The target is the integrase arm-type DNA-binding domain-containing protein from Aeromonas, possibly a single domain of it.

Target sequence: MAKDLLSDSKIKAAKPKEKDYTLSDGEGLQLRVSVQGSKLWVFKYYRPADKTRTNMSFGSYPEVPLAKARELRQGARSLLAQGIDPKAHRDEQAQAAADQQAANSATFVVVN

Starting binder: SEARRLKDLAVEAMRRSGDPARARGRFMDEIIRLGRLGIVDALAVFDLLLEHEDREEREREERERRAA

Backbone model:
């Protein structure tokens, strides 16, 4: 199936329209262009547990450039192949990072 | 949570607006700006907004099926 359909040129040329619209890069990755011109990366997929269609955001363009959005798609698709929900996995990683930060704060860390 | 509070504000702004898509776009712009500043978790807010949109669409489709 087709993938890697976007380019930086196409993304930069995408202008706001009367309604939100999406540009597809393939394999679930889309760029949503708002009526105000904001560009949000969205990954569409099916939850492994119940096959419900859902989305997760990968952040905004250009803060998340095209190459990074494609890396995130590949990572999410790899997790899906293992039966892991990529959004739940990201939330777990964020919680683990927060727990580590709290543990570091409870342990004296170097003063600078 | 703060992300849920912000999503609820966006949903209310869209509900009260004569142009919900523009209200959502202005909200997205503000969340992007605040995320760049480290003030909000922009991904968490966007995920909640996308989940709300998916839920609203599923509920609308179910109501239409029952009305038919």
């Amino acid at each position: 199936m087709a993938k890697d359909l976007l380019s930086d040129s196409k993304i930069k040329a995408a202008k706001p329209k009367e309604k939100d619209y999406t540009l597809s890069d393939g394999e679930g990755l889309q760029l949503r262009v708002s009526v105000q011109g904001s560009k949000l990366w969205v990954f569409k997929y099916y939850r492994p547990a119940d096959k419900t269609r859902t989305n997760m955001s990968f952040g905004s363009y250009p803060e998340v450039p095209l190459a990074k959005a494609r890396e995130l798609r590949q990572g999410a698709r790899s997790l899906l192949a293992q039966g892991i929900d990529p959004k739940a996995h990201r939330d777990e990683q964020a919680q683990a990072a927060a727990d580590q930060q709290a543990a570091n704060s409870a342990t004296f860390v170097v003063v600078n | 949570s703060e992300a849920r509070r912000l999503k609820d504000l966006a949903v209310e702004a869209m509900r009260r607006s004569g142009d919900p898509a523009r209200a959502r776009g202005r909200f997205m712009d503000e969340i992007i700006r605040l995320g760049r500043l480290g003030i909000v978790d922009a991904l968490a807010v966007f995920d909640l907004l996308l989940e709300h949109e998916d839920r609203e669409e599923r509920e609308r489709e179910e109501r239409e099926r029952r009305a038919a």

All structures here are computer models, and the binding outcomes are predicted from them rather than measured.

The first step mutates the starting binder, our initial baseline, with D47→T and R58→Y in helix 3. D47 hydrogen-bonds to the backbone and side chain of target S57, packs against target K87 and forms a salt bridge with target R90, while lying near the like-charged target D91. R58 only grazes target R53. Honestly, the mutant looks like a big step backward in the prediction. It has no reliable docked position. A short, branched threonine may be unable to reproduce the bonds to S57, though the tyrosine could also be responsible.

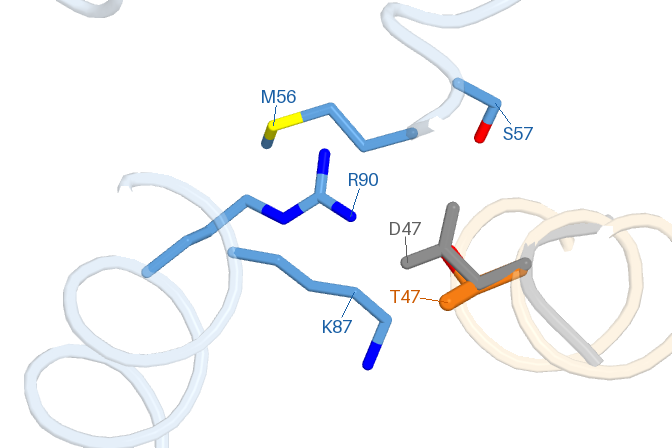
D47→T overlaid on the baseline pose near target M56, S57, K87 and R90, with the old side chain gray, the new one orange and target residues blue. In every panel, a dashed line is a polar contact in that particular model; the text counts only contacts that most of the models share.

Next come F46→A and L50→A, also in helix 3. F46 rests on target L40, and L50 on target V42, N55 and S57. On this prediction, the pair would make binding much weaker. No convincing complex forms, probably because two alanines leave too little hydrophobic bulk to cover these target strands.

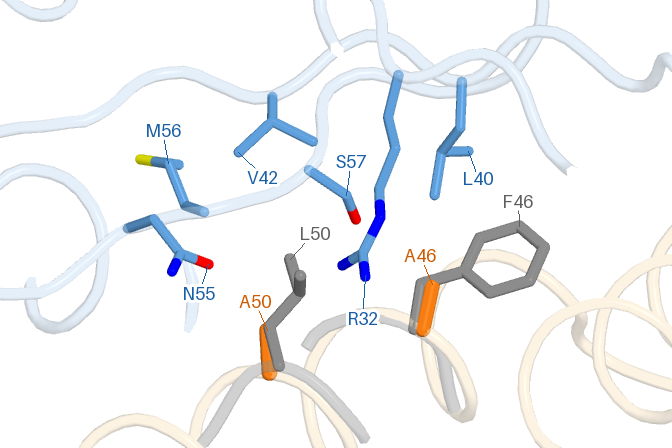
F46→A and L50→A with target R32, L40, V42, N55, M56 and S57.

D47→N is a lone mutation of the aspartate that contacts target S57, K87 and R90. If the binder takes it on, its engagement with the target is predicted to be enhanced, and this becomes the baseline. N47 keeps the backbone hydrogen bond and packing at S57 but gives up the other contacts, salt bridge included. Binder F46, L50 and E51 gain packing on target G59, M56 and K87 respectively, while binder M28 leaves target S34. Asparagine plausibly works by retaining aspartate's shape and backbone bond without putting a negative charge near target D91.

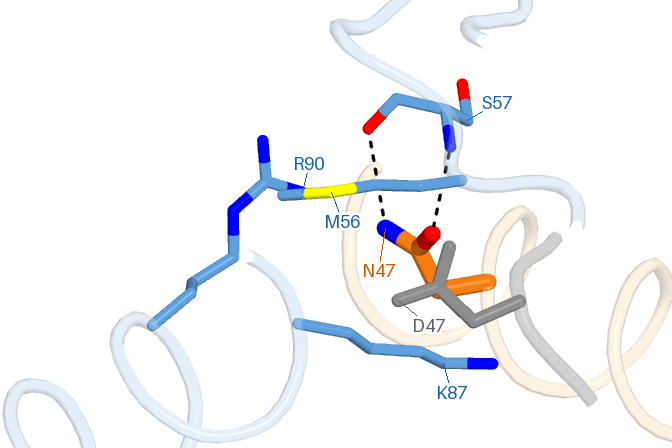
D47→N with target M56, S57, K87 and R90.

E2→A and G25→A follow. E2, in helix 1, has no lasting contact with the target, and G25, in helix 2, just brushes target S34, Q36 and S38. Honestly, the modelled mutant looks like an improvement, and both mutations join the baseline. A25 now packs against Q36, while A2 stays clear of the interface. The added methyl group and alanine's preference for helices are reasonable explanations, although neither mutation is tested alone.

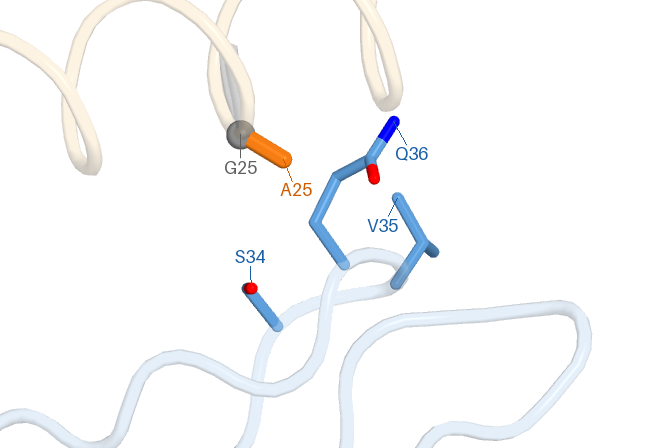
G25→A with target S34, V35 and Q36.

R22→L and A25→P alter two helix 2 residues that lean on target V35 and Q36, respectively. On this prediction, they would make binding far weaker. The model cannot place the binder with confidence. Proline lacks the backbone NH that a helix needs and may distort this stretch, but an effect of the leucine cannot be excluded.

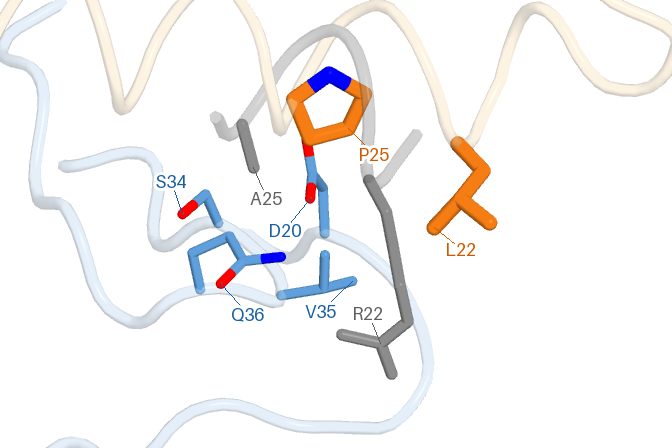
R22→L and A25→P with target D20, S34, V35 and Q36.

E53→P replaces the helix 3 glutamate that forms a salt bridge with target R32. If the binder takes on this mutation, its engagement is expected to be severely impaired. No dependable pose emerges. The proline removes the charge pair and probably also kinks the helix that carries much of the interface.

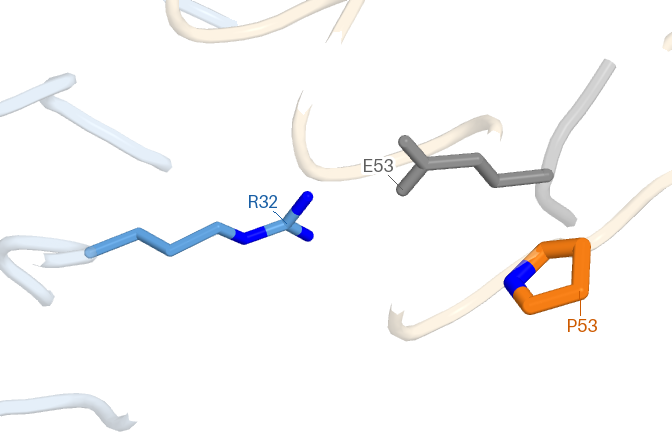
E53→P overlaid on the baseline pose near target R32.

The next step combines F46→Q and E53→Q. In the baseline, F46 lies against target L40, G59 and S60, and E53 pairs with target R32. Honestly, the computed result looks like a major step backward. Q46 still touches L40 and adds a hydrogen bond to target S57, but loses G59 and S60, while Q53 hardly reaches R32. One new hydrogen bond seems a poor exchange for an aromatic surface and a salt bridge.

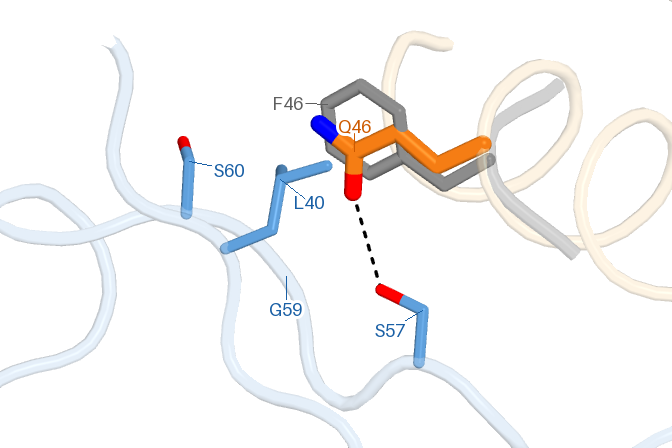
F46→Q with target L40, S57, G59 and S60.

F46→W comes with D54→K. F46 covers target L40, G59 and S60, while D54 packs against target N55 and hydrogen-bonds to its backbone and side chain. On this prediction, the two would make binding much weaker. The binder finds no trustworthy placement. Tryptophan may be too large for the site, and lysine cannot accept hydrogen bonds as aspartate does, so either could be the cause.

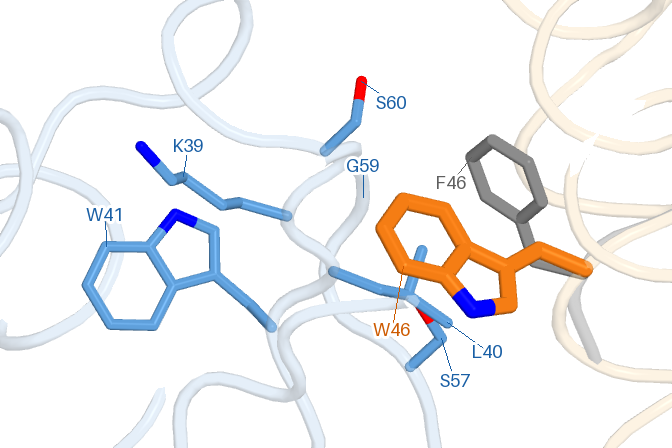
F46→W overlaid on the baseline pose near target K39, L40, W41, S57, G59 and S60.

Back in helix 2, D29→E lengthens a residue that hydrogen-bonds to target S38, and R36→G removes a side chain that packs and forms a salt bridge with target E63. If the binder takes on both, its predicted engagement is greatly impaired. The docking becomes uncertain. Glycine forfeits the salt bridge and may loosen the helix, while glutamate may overshoot S38.

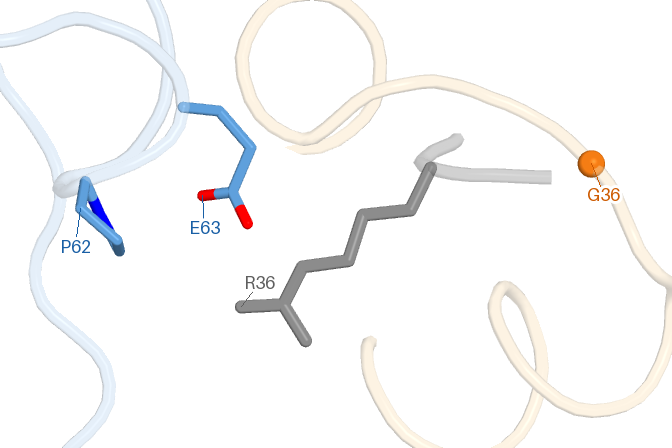
R36→G overlaid on the baseline pose near target P62 and E63.

A25→L and L50→M change one residue in each contacting helix. A25 sits against target Q36, and L50 against target N55, M56 and S57. Honestly, this mutant looks like a large step backward in the model. The binder adopts a different pose, with L25 on target K51 and M50 against target K44, Y45, Y46 and R53, including a backbone hydrogen bond to Y46. The move suggests that at least one of the longer side chains fits the original site poorly.

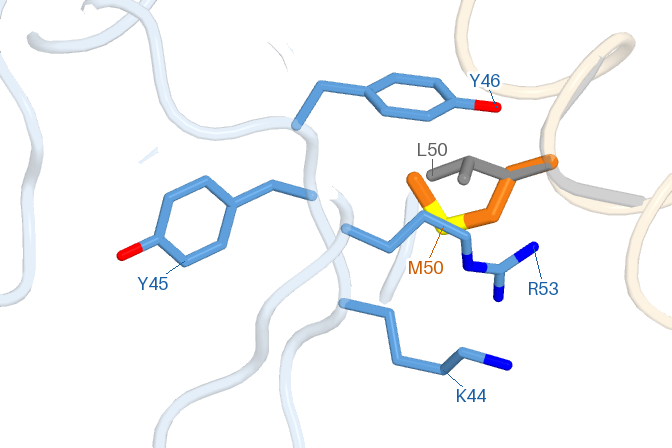
L50→M with target K44, Y45, Y46 and R53, the baseline binder overlaid on the mutant's pose.

R22→A is paired with F46→Y. R22 touches target V35, and F46 touches target L40, G59 and S60. On this prediction, the pair would make binding far weaker. Y46 keeps all three partners, but A22 has no stable contact. Binder N47 gains a hydrogen bond and packing with target R90, binder M28 loses target L40, and binder R58 comes close to the like-charged target R47. The lost packing, that repulsion or a poorly accommodated hydroxyl could contribute, but the contacts do not clearly explain so large a drop.

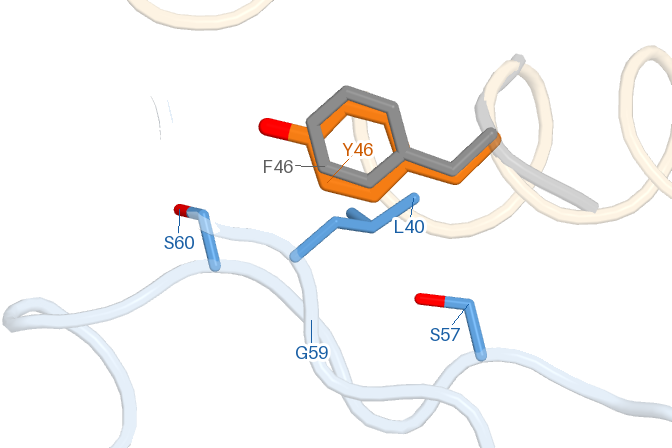
F46→Y with target L40, S57, G59 and S60.

R26→F swaps a helix 2 arginine that only skims target Q36. If the binder takes on this mutation, its engagement is predicted to be strongly impaired. F26 makes the same marginal contact, so the interface offers no explanation. The arginine may matter to the binder's own structure or charge balance.

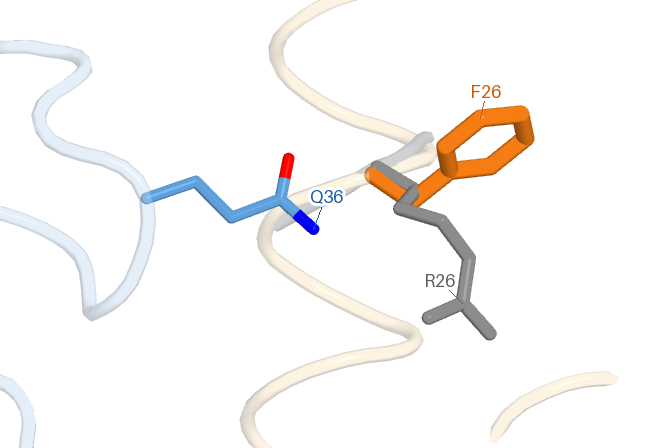
R26→F with target Q36.

The following step makes A23→V and L43→I. A23 has no consistent target contact, while L43, in helix 3, packs against target S57 and F58. Honestly, the mutant looks like an improvement in the prediction, and both mutations carry forward. I43 keeps F58 and trades S57 for target G59 and R90, and binder M28 gains packing on target S38. Isoleucine's branching may suit this surface better, though V23, still away from the target, could help indirectly.

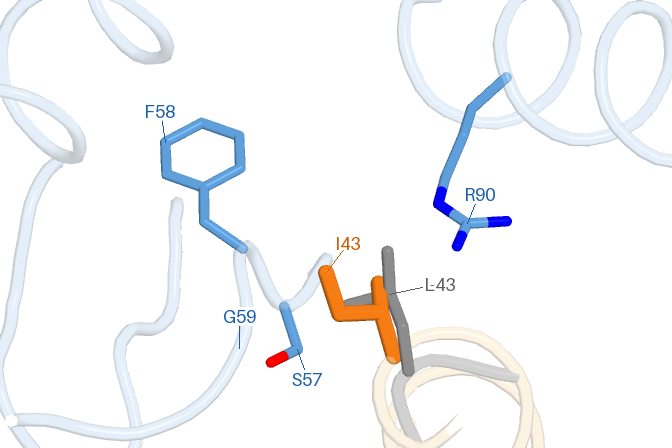
L43→I with target S57, F58, G59 and R90.

I32→D and F46→L replace residues that rest, respectively, on target S60 and on target L40 and G59. On this prediction, they would make binding much weaker. The model settles on no credible arrangement. Aspartate puts a negative charge at a packing position near target E63, and leucine lacks the flat ring of phenylalanine, so both are plausible causes.

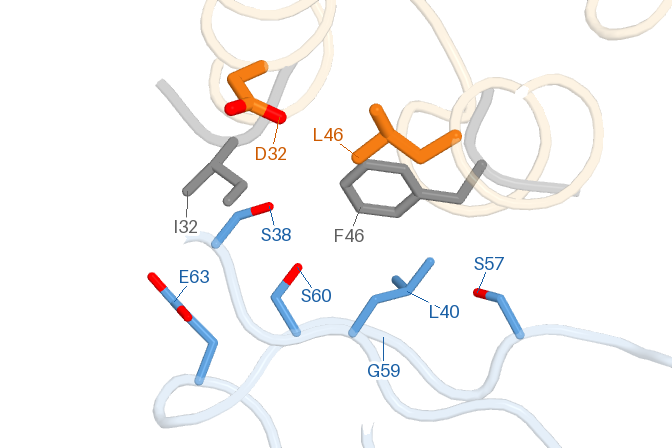
I32→D and F46→L with target S38, L40, S57, G59, S60 and E63.

E53→L revisits the glutamate paired with target R32. If the binder takes it on, its engagement is expected to be impaired. L53 makes only glancing contact with R32. Binder L50 gains target L40 but loses target N55, and binder D54 loses both hydrogen bonds to N55. The salt bridge therefore seems to help hold this part of helix 3 in place, consistent with the proline and glutamine mutants.

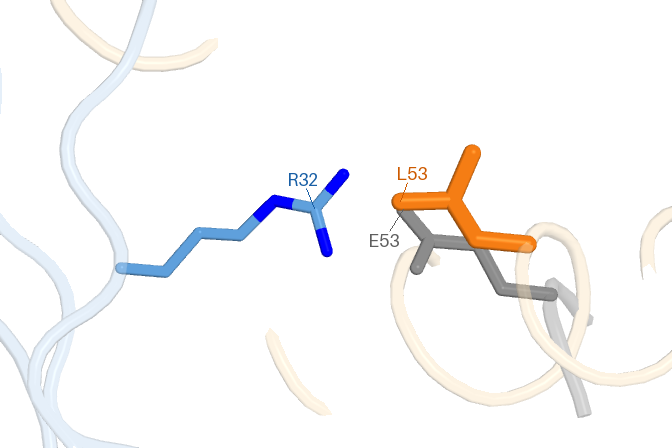
E53→L with target R32.

M28→Q and I32→V both fall in helix 2, where M28 packs against target S34 and S38, and I32 against target S60. Honestly, the modelled mutant looks like a step backward. Q28 retains only S38, and V32 touches target E63 instead of S60. A more polar residue and a shorter one probably cover this surface less well, though their effects cannot be separated.

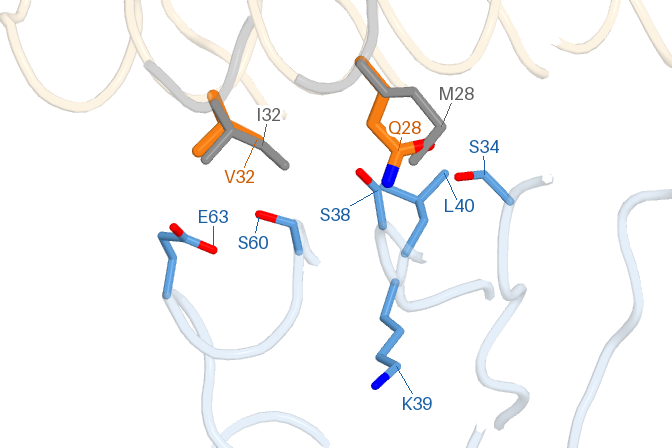
M28→Q and I32→V with target S34, S38, K39, L40, S60 and E63.

The best design overall carries E2→A, A23→V, G25→A, L43→I and D47→N. It is predicted to bind far better than the starting binder, with a confidently modelled interface.

Final binder: SAARRLKDLAVEAMRRSGDPARVRARFMDEIIRLGRLGIVDAIAVFNLLLEHEDREEREREERERRAA

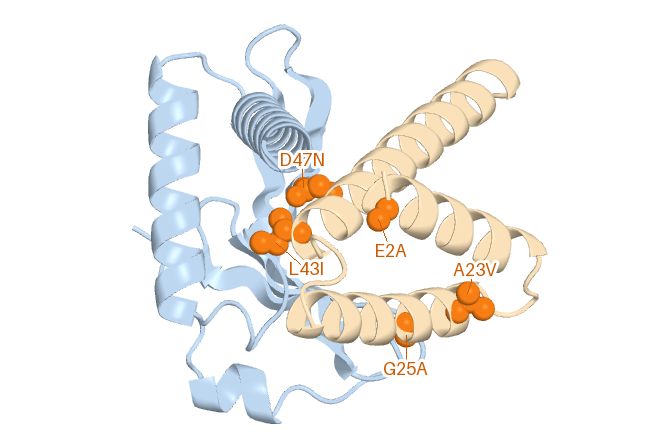
The whole final complex, with the target pale blue, the binder pale orange and side chains that differ from the start as orange spheres.

Against this target, the predictions favor hydrophobic packing across its strands, bordered by polar contacts. On helix 3, that means binder I43 on target F58, G59 and R90, binder F46 on target L40 and G59, and binder L50 on target V42 and N55 through S57. Every mutant lacking F46 fares much worse, although each has a second mutation. Neutral asparagine is preferred at binder position 47, bonded to the target S57 backbone. Binder E53 supplies an acid for target R32, and binder D54 supplies hydrogen bonds for target N55.

On helix 2, the models favor a small alanine at binder position 25 against target Q36, binder M28 on target S34 and S38, and binder I32 on target S60, with binder D29 hydrogen-bonded to S38. Salt bridges complete the rim, joining binder R24, R36, D41 and E61 to target D20, E63, R90 and R53, respectively. The predictions argue against prolines in the contacting helices, polar or resized replacements at the packing positions, removal of the charge at binder position 53, and phenylalanine in place of binder R26.